The target was the DUF5348 domain-containing protein from Thermanaerothrix.

Target sequence: MGHRVEVILRTQGGRQLPWMVVHQGRVLPITEWGRAWVDWDGEHYLVRLEGQICELWHNTAETVWYLRDVAGSTHPA

Starting antibody Fv, with VH and VL each numbered sequentially: VH: EVQLQQSGPELVQPGASVKISCKTSGYTFTKRAIHWVKQSHGKSLEWIGGINPYNGYTSYKQSFKDKATLTVDKSSSTAYMELNSLTSEDSAVYYCATSNLPYWGQGTLVTVSA VL: DILLTQSPAILSVSPGERVSFSCRASQSVFEVLHWFQQRINGSPRLLIEYPSKLLSGIPSRFSGSGSGTDFTLTINSVESEDIADYYCQQDFYYPITFGSGTKLEIK

Predicted complex (target, then binder):
């Protein structure tokens, strides 16, 4: 499960896109944008944040943004 | 428990169309995207596109936008790919796979006869 | 499109040897690269994601490393069941792309 975060959006070509992530009072710039997709739980983005690749997603039903480190789900079953 | 069962091999003539099915079981169909992958004989894998079965939203590799059409039937937990205007270059094995790619179908051989 | 170039095209080794597979991306894909195994007449099988994360059920003799453009899959001690083709795959950018593949043979 990801951490709840706030996201600062930027308008690009008439669309609102994530630009910065606010986590624990810190404003962190997104430095790279990978692919984006829509899943059952909302809109998902691969982004680079603080030198790490993370998954950022907007749960549209809850109107809440979540962030997880993609390496953070590596525990063996 | 998770299984993706594809339809059987197809032998078709140039210019025809084919529709390959991918019936899923062992998970909630609408919770995972379905991707389609082409593998020509002795060649690497090529991503065709993906479909979100919850809302029907699709994404395609540019070279397949006019070749392939992805659909789903929620009631039967089945994804479909239709390939149109077939040529010999379309002869390949076609796979369906779930998002994050841990579960794959067995493949469907399509042979386009001269 | 991100081109993934695997080398060599064929690796031929004896059982018990250590082997390494190389994958080079045409531009950085950061850490978003994964490895697949495909046995003859089989479907692709995901082995490793995010260069070094082994999937559940994958033998510990498999390991991966790398970031950016240069990635390596290693089998510490090859077993006969490892005879297969191996592919790298990136999905940081659309379209999703696979490498050219490396065939592993046993002498």
């Amino acid at each position: 499960m990801g951490h709840r975060v706030e996201v600062i959006l930027r308008t690009q070509g008439g669309r609102q896109l994530p630009w910065m992530v606010v986590h624990q009072g810190r404003v962190l710039p997104i430095t790279e944008w990978g692919r984006a997709w829509v899943d059952w739980d909302g809109e998902h983005y691969l982004v680079r944040l603080e030198g790490q690749i993370c998954e950022l997603w907007h749960n549209t039903a809850e109107t809440v943004w979540y962030l997880r480190d993609v390496a953070g789900s590596t525990h063996p079953a | 428990e998770v299984q993706l069962q594809q339809s059987g091999p197809e032998l078709v003539q140039p210019g025809a169309s084919v529709k390959i099915s991918c019936k899923t079981s062992g998970y909630t169909f609408t919770k995972r995207a379905i991707h389609w992958v082409k593998q020509s004989h002795g060649k690497s894998l090529e991503w065709i596109g993906g479909i979100n079965p919850y809302n029907g939203y699709t994404s395609y590799k540019q070279s397949f936008k006019d070749k392939a059409t992805l659909t789903v039937d929620k009631s039967s937990s089945t994804a479909y790919m239709e390939l149109n205007s077939l040529t010999s270059e379309d002869s390949a094995v076609y796979y369906c796979a779930t998002s994050n790619l841990p579960y794959w179908g067995q493949g469907t051989l399509v042979t386009v006869s001269a | 499109d991100i081109l993934l170039t695997q080398s060599p095209a064929i690796l031929s080794v004896s059982p018990g040897e250590r082997v390494s597979f190389s994958c080079r991306a045409s531009q950085s894909v950061f850490e978003v690269l994964h490895w697949f195994q495909q046995r003859i007449n089989g479907s692709p099988r995901l082995l490793i994601e995010y260069p070094s994360k082994l999937l559940s059920g994958i033998p510990s003799r498999f390991s991966g490393s790398g970031s950016g453009t240069d990635f390596t899959l290693t089998i510490n001690s090859v077993e006969s069941e490892d005879i297969a083709d191996y592919y790298c795959q990136q999905d940081f950018y659309y379209p999703i792309t696979f490498g050219s593949g490396t065939k592993l043979e046993i002498k």

All structures and effects on binding described here came from computation, and none from experiment.

## Round 1: VH 31, VL 30 and 56

The substitutions were VH Lys31 to Asn, VL Phe30 to Trp and VL Ser56 to Leu. VH Lys31 had rested on target Trp40, VL Phe30 had lain against target Glu32, Arg48 and Ile53, and VL Ser56 had no stable contact. Set against the starting design, the variant was predicted to be a much weaker binder. It had no reliable pose, so its contacts could not be read. Shortening the lysine or crowding the phenylalanine's site could each have been responsible.

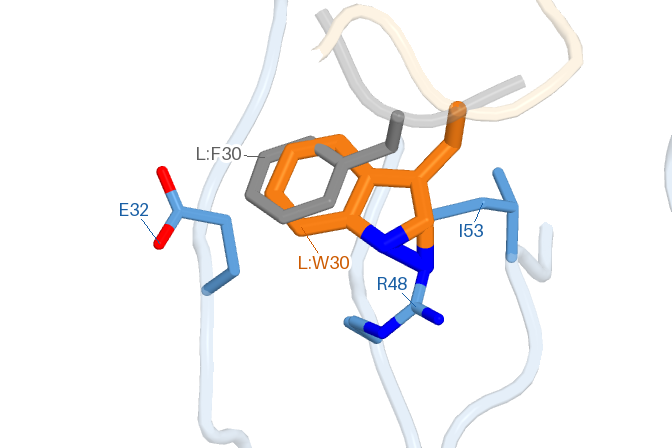
VL Phe30 to Trp near target Glu32, Arg48 and Ile53, with the old side chain gray, the new one orange and target residues blue. The close-ups each come from a single predicted structure, whose polar contacts are dashed; the text follows the consensus of the predictions, so the two can differ.

## Round 2: VL 30 and 50

VL Phe30 went to Leu and VL Tyr50 to Asp, replacing the rings that lay on the target's Ile53 patch and Val70, respectively. Predicted engagement of the target waned sharply, and no dependable pose emerged. Leucine offers less flat surface than phenylalanine, and aspartate is a poor partner for valine, so both sites may have suffered.

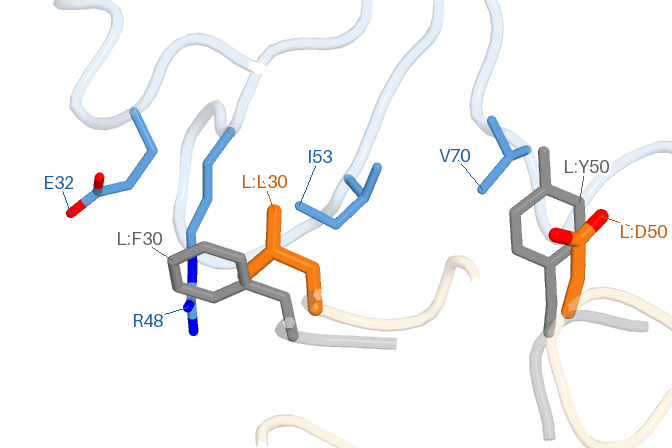
VL Phe30 to Leu and VL Tyr50 to Asp, overlaid on the earlier pose, with target Glu32, Arg48, Ile53 and Val70.

## Round 3: VH 52, VL 31 and 92

This round combined VH Asn52 to Arg, VL Glu31 to Leu and VL Phe92 to Asn. VH Asn52 had hydrogen-bonded to the backbone of target Val38, and VL Glu31 had grazed target Ile53. VL Phe92, in CDR-L3, had covered target Glu32, Trp33, Gly34, Leu46 and Ile53 while pairing backbone to backbone with Arg35. The modelled complex bound far less tightly than the running best, and its arrangement was uncertain. Losing that broad aromatic contact was a plausible cause, as was disturbing the bond to target Val38.

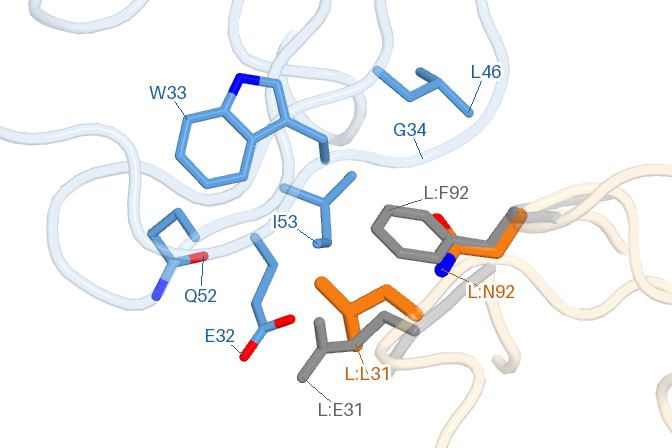
VL Phe92 to Asn and VL Glu31 to Leu, overlaid on the earlier pose, with target Glu32, Trp33, Gly34, Leu46, Gln52 and Ile53.

## Round 4: VH 31 and VL 53

VH Lys31, the neighbor of target Trp40, became Trp. VL Lys53, which had only brushed target Ser73 and Thr74, became Leu. With these substitutions, the complex seemed more loosely bound in the prediction. No trustworthy pose was available to explain why, though both changes exchanged a flexible, positive side chain for a hydrophobic one.

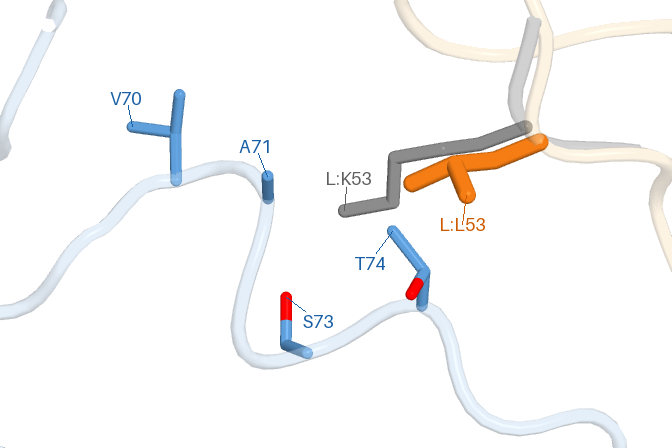
VL Lys53 to Leu, overlaid on the earlier pose, with target Val70, Ala71, Ser73 and Thr74.

## Round 5: VL 92 and 93

The substitutions were VL Phe92 to Trp and VL Tyr93 to Lys. The phenylalanine had spanned target residues 32 to 34, Leu46 and Ile53, while the tyrosine had skimmed target Glu32 and Trp33. This variant was predicted to be a stronger binder and became the running best.

VL Trp92 kept the same partners and the backbone bond to target Arg35, and VL Lys93 lightly touched target Trp33 and Arg35. The larger ring may have covered the patch more fully, since glycine leaves room for a flat group to approach a strand. The lysine's share could not be separated.

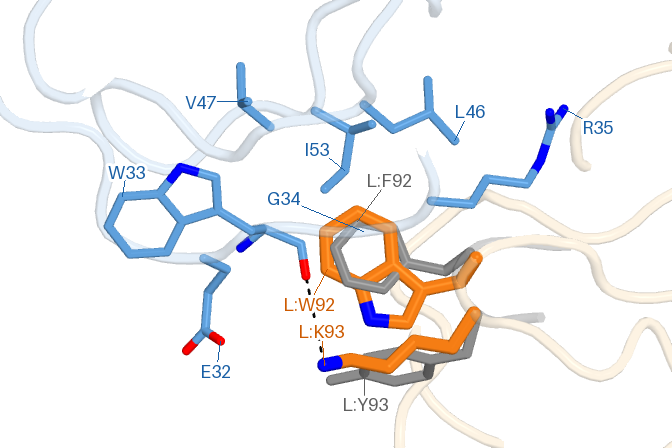
VL Phe92 to Trp and VL Tyr93 to Lys, with target Glu32 through Arg35, Leu46, Val47 and Ile53.

## Round 6: VH 32, VL 91 and 93

VH Arg32 went to Gly, VL Asp91 to Lys and VL Lys93 to Gly. VH Arg32 had no regular partner and VL Lys93 was peripheral, but VL Asp91 had held target Arg35 through packing, a backbone hydrogen bond and a salt bridge. Computed engagement of the target weakened.

VL Lys91 kept the packing and backbone bond but put a positive charge beside target Arg35. That repulsion probably helped outweigh new hydrogen bonds from VL Tyr94 to target Arg35 and the Ala36 backbone. Both glycines made only glancing contacts and may have loosened their loops.

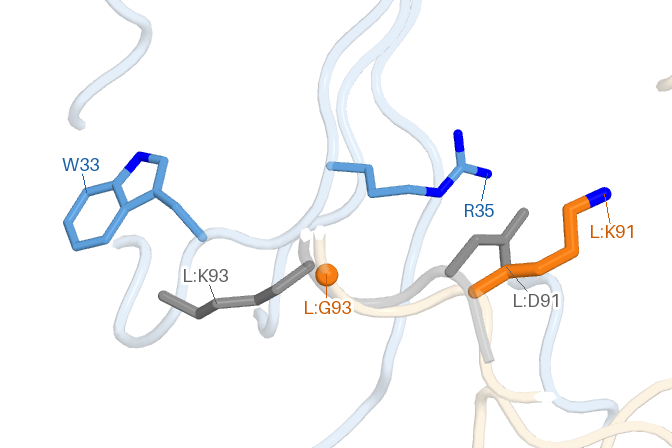
VL Asp91 to Lys and VL Lys93 to Gly, with target Trp33 and Arg35.

## Round 7: VH 32, VL 32 and 94

Here VH Arg32 became Asn, VL Val32 became Thr and VL Tyr94 became Phe. VH Arg32 had made no lasting contact, VL Val32 had sat against target Ile53, and VL Tyr94 against target Arg35. The complex was predicted to bind less tightly than the running best.

VH Asn32 found no partner, VL Phe94 stayed on the arginine, and VL Thr32 only grazed target Leu46 and Ile53. A more polar residue at that hydrophobic spot, or the missing tyrosine hydroxyl, may have cost more than a new salt bridge between VL Glu31 and target Arg48 supplied.

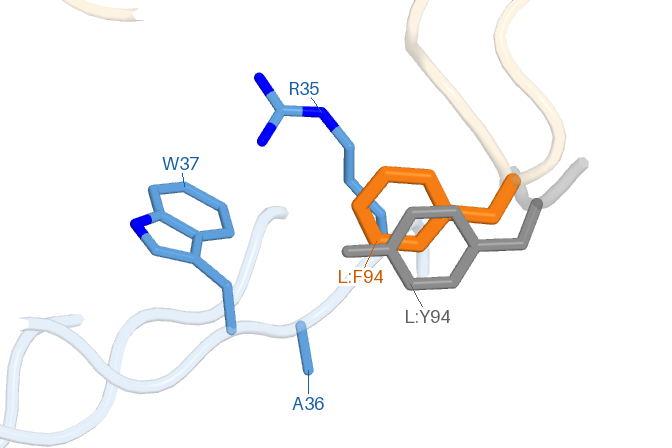
VL Tyr94 to Phe, with target Arg35, Ala36 and Trp37.

## Round 8: VH 32 and VL 92

VH Arg32, which lacked a steady partner, went to Val. VL Trp92, spread over the patch around target Gly34, went to Glu. With this pair, the modelled complex seemed far more loosely bound and had no credible pose. Glutamate was the likelier culprit, since it would replace a broad ring with a negative charge near target Glu32, Leu46 and Ile53.

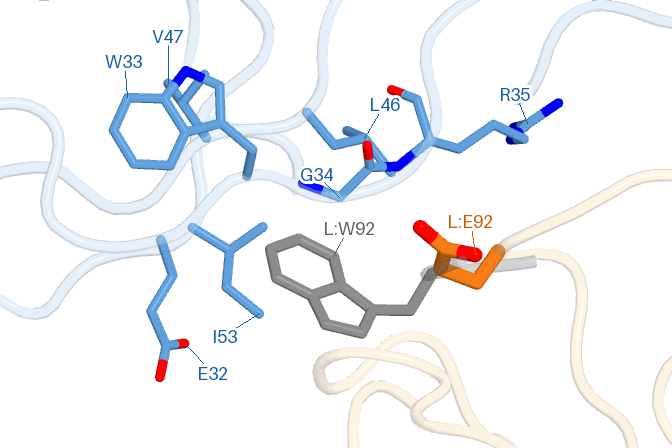
VL Trp92 to Glu, with target Glu32 through Arg35, Leu46, Val47 and Ile53.

## Round 9: VH 31 and 99, VL 92

The substitutions were VH Lys31 to Thr, VH Ser99 to His and VL Trp92 to Arg. The lysine had touched target Trp40, the serine nothing consistently, and the tryptophan the Gly34 patch. Against the running best, the variant was predicted to be a far weaker binder, again with an unresolved pose. Asn, Glu and Arg at VL 92 had now all accompanied large losses. That suggested a need for an aromatic ring, although none was tested alone.

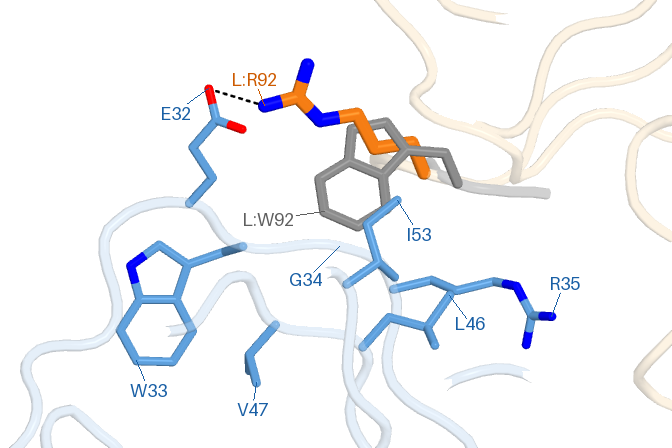
VL Trp92 to Arg, with target Glu32 through Arg35, Leu46, Val47 and Ile53.

## Round 10: VH 31 and 33

Two CDR-H1 residues changed, VH Lys31 to Arg and VH Ala33 to Arg. The lysine had leaned on target Trp40, and the alanine had no persistent contact. Predicted engagement of the target intensified, and this variant became the running best.

VH Arg31 stayed on target Trp40, while VH Arg33 just reached target Trp37, Val38 and Asp39. Arginine's flat, positive tip stacks well on tryptophan, and extra positive charge near target Asp39 may also have helped. Either substitution could have supplied the gain.

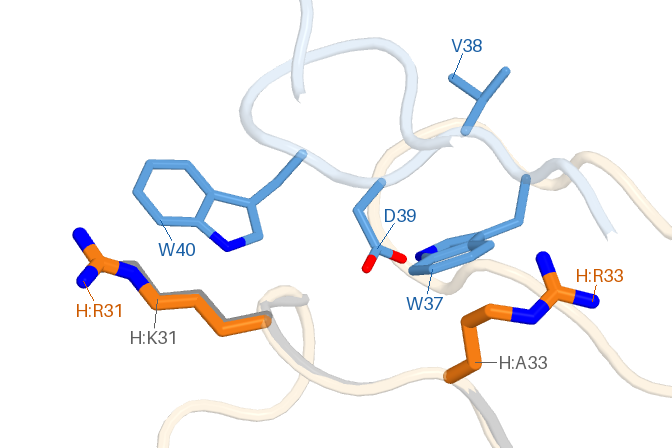
VH Lys31 to Arg and VH Ala33 to Arg, with the old binder overlaid on the new pose beside target Trp37 through Trp40.

## Round 11: VH 31 and VL 92

VH Arg31, on target Trp40, became Asp. VL Trp92, whose patch now included target Val47, reverted to Phe. The computed complex bound much less tightly than the running best.

VH Asp31 had no stable contact, and VL Phe92 kept its backbone bond but packed only against target Trp33, Gly34 and Ile53. VH Asn52 picked up contact with target Asp39. Since phenylalanine had supported a pose in the starting design, the short, negative aspartate probably contributed to so large a loss.

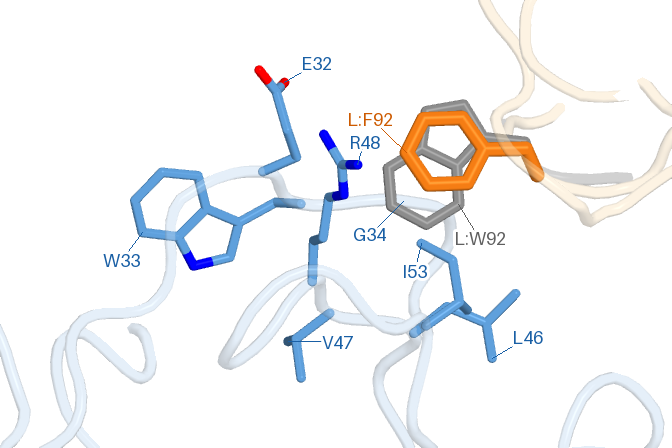
VL Trp92 to Phe, with target Glu32 through Gly34, Leu46 through Arg48, and Ile53.

## Round 12: VH 31, VL 31 and 91

This round made VH Arg31 to Tyr, VL Glu31 to Val and VL Asp91 to Trp. The old residues had, respectively, lain on target Trp40, brushed target Ile53 and formed the salt bridge with target Arg35. With these changes, the complex seemed more loosely bound in the model.

All three new side chains packed against those same partners, and VL Trp91 retained the backbone bond. However, the salt bridge was gone, and VL Trp92 lost target Val47. Hydrophobic contact apparently did not make up for the charges removed.

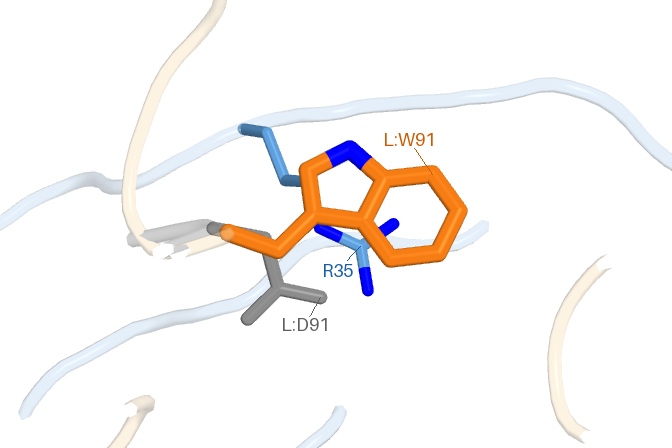
VL Asp91 to Trp, with target Arg35.

## Round 13: VL 91 and 94

VL Asp91 went to Asn and VL Tyr94 to Ala, altering both the salt bridge to target Arg35 and the ring beside it. The variant was expected to be a much weaker binder than the running best.

VL Asn91 preserved the packing and backbone bond without the charge, and VL Ala94 scarcely reached the arginine. VL Lys93 traded contact with target Gly34 for a hydrogen bond to the Trp33 backbone. Weakening two supports of target Arg35 at once probably explained the drop.

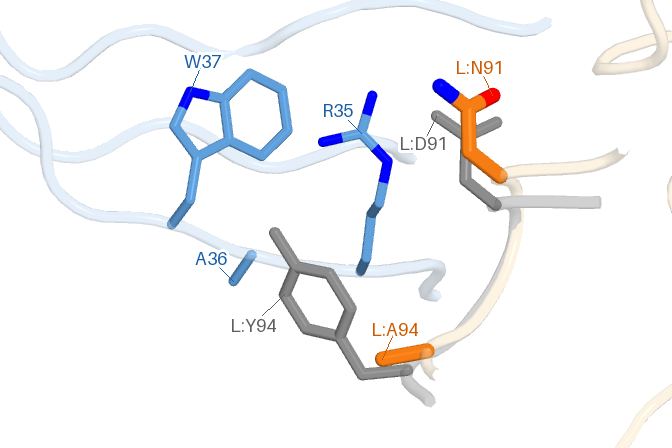
VL Asp91 to Asn and VL Tyr94 to Ala, with target Arg35, Ala36 and Trp37.

## Round 14: VH 54 and VL 94

The substitutions were VH Tyr54 to Pro and VL Tyr94 to Arg, at rings that had rested on target Trp40 and Arg35, respectively. Modelled engagement of the target fell steeply.

VH Pro54 still touched target Trp40, but VL Arg94 brought a like charge close to target Arg35. New hydrogen bonds from the VH Arg31 backbone to target Trp40 and from VL Lys93 to the target Trp33 backbone did not compensate, nor did VL Val32 reaching target Leu46. Repulsion was a likely factor, though proline may also have strained CDR-H2.

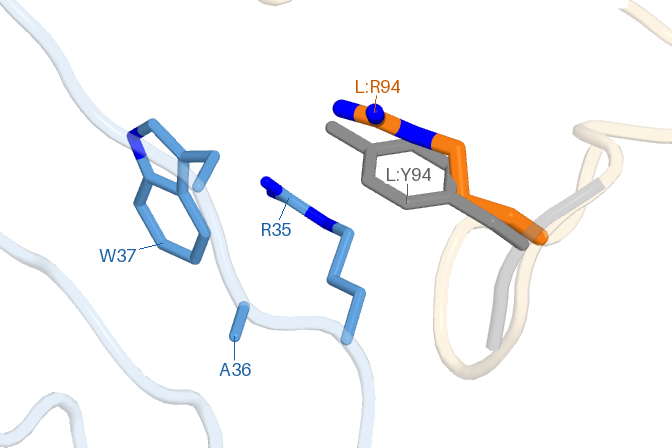
VL Tyr94 to Arg, with target Arg35, Ala36 and Trp37.

## Round 15: VH 33, VL 50 and 91

VH Arg33 became Tyr, VL Tyr50 became Phe and VL Asp91 became Ile. They had, in turn, skimmed target residues 37 to 39, covered target Val70 and Ala71, and paired with target Arg35. The complex was predicted to bind far less tightly than the running best and could not be placed with confidence. The lost salt bridge was one suspect, so little could be concluded about the modest change at VL 50.

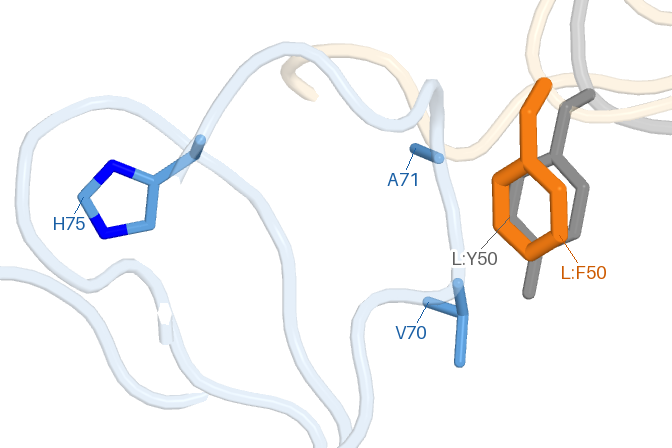
VL Tyr50 to Phe, with target Val70, Ala71 and His75.

## Round 16: VH 33, VL 50 and 91

The same positions changed again: VH Arg33 to Tyr near target Trp37, VL Tyr50 to Pro at target Val70 and Ala71, and VL Asp91 to Gln at target Arg35. With this set, the computed complex seemed much more loosely bound.

The pose shifted. VH Tyr33 settled against target Trp37, VL Pro50 only brushed the tyrosine's former partners, and VL Gln91 hydrogen-bonded to target Arg35 through backbone and side chain. Neutral hydrogen bonding probably could not replace the charge pair, and the lost ring at VL 50 may have added to the cost.

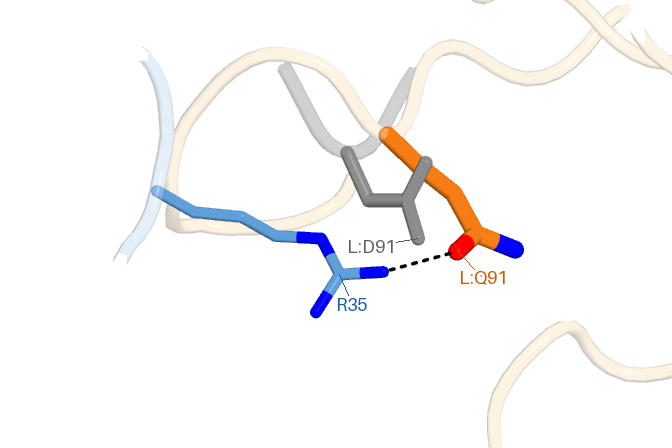
VL Asp91 to Gln, with target Arg35.

## Round 17: VH 55 and 102, VL 94

The substitutions were VH Asn55 to Tyr, VH Pro102 to Glu and VL Tyr94 to Trp. The asparagine had grazed target Val38, the proline had no steady contact, and the tyrosine had lain on target Arg35. Set against the running best, the variant was predicted to be a much stronger binder, and it was kept.

VH Tyr55 packed against target Val38. VL Trp94 stayed on target Arg35 and added a hydrogen bond to the Ala36 backbone, as an indole NH can. VH Glu102 made no stable contact, and VL Lys93 lost target Gly34. The two new rings were the likeliest source of the gain, though neither was tested alone.

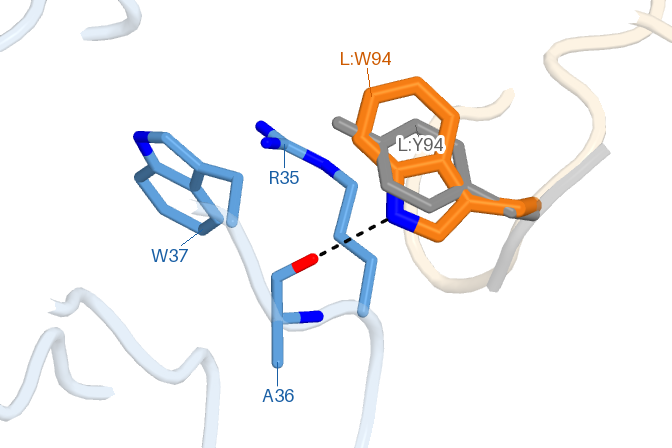
VL Tyr94 to Trp, with target Arg35, Ala36 and Trp37.

## What the predictions favored

The best design came from round 17, with a confidently modelled interface and far stronger predicted binding than the start. It carried VH Arg31, Arg33, Tyr55 and Glu102, plus VL Trp92, Lys93 and Trp94.

Final sequence: VH: EVQLQQSGPELVQPGASVKISCKTSGYTFTRRRIHWVKQSHGKSLEWIGGINPYYGYTSYKQSFKDKATLTVDKSSSTAYMELNSLTSEDSAVYYCATSNLEYWGQGTLVTVSA VL: DILLTQSPAILSVSPGERVSFSCRASQSVFEVLHWFQQRINGSPRLLIEYPSKLLSGIPSRFSGSGSGTDFTLTINSVESEDIADYYCQQDWKWPITFGSGTKLEIK

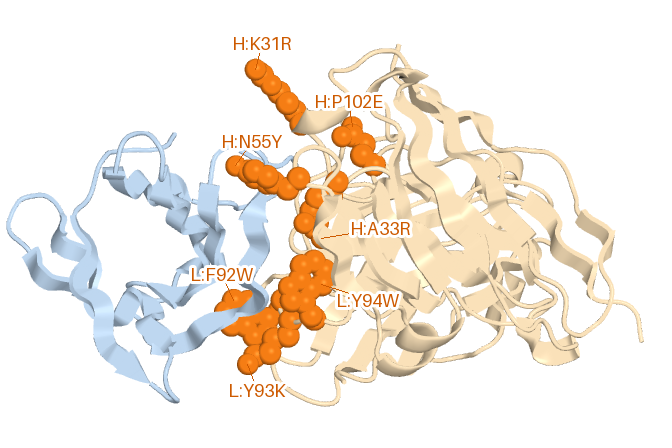
The whole final complex, with the target pale blue, the binder pale orange and side chains that differ from the start as orange spheres.

The predictions favored a binder that followed the target strand from Glu32 to Asp39 and reached Trp40. Around target Arg35, they preferred a negative charge at VL 91 and a large ring able to donate a hydrogen bond at VL 94. The neighboring patch of target Gly34, Leu46 and Ile53 suited tryptophan at VL 92, supported by hydrophobic VL Phe30 and Val32. VL Tyr50 covered target Val70 and Ala71.

On the VH side, target Trp40 suited a long, positive side chain at VH 31, alongside VH Tyr54. Target Val38 took a backbone hydrogen bond from VH Asn52 and packing from VH Tyr55 and Tyr57.

Because substitutions always came in groups, these preferences remained inferences. The predictions argued against removing the charge of VL Asp91, placing positive side chains at VL 91 or 94, replacing the ring at VL 92 with a polar group, and putting short or acidic residues at VH 31.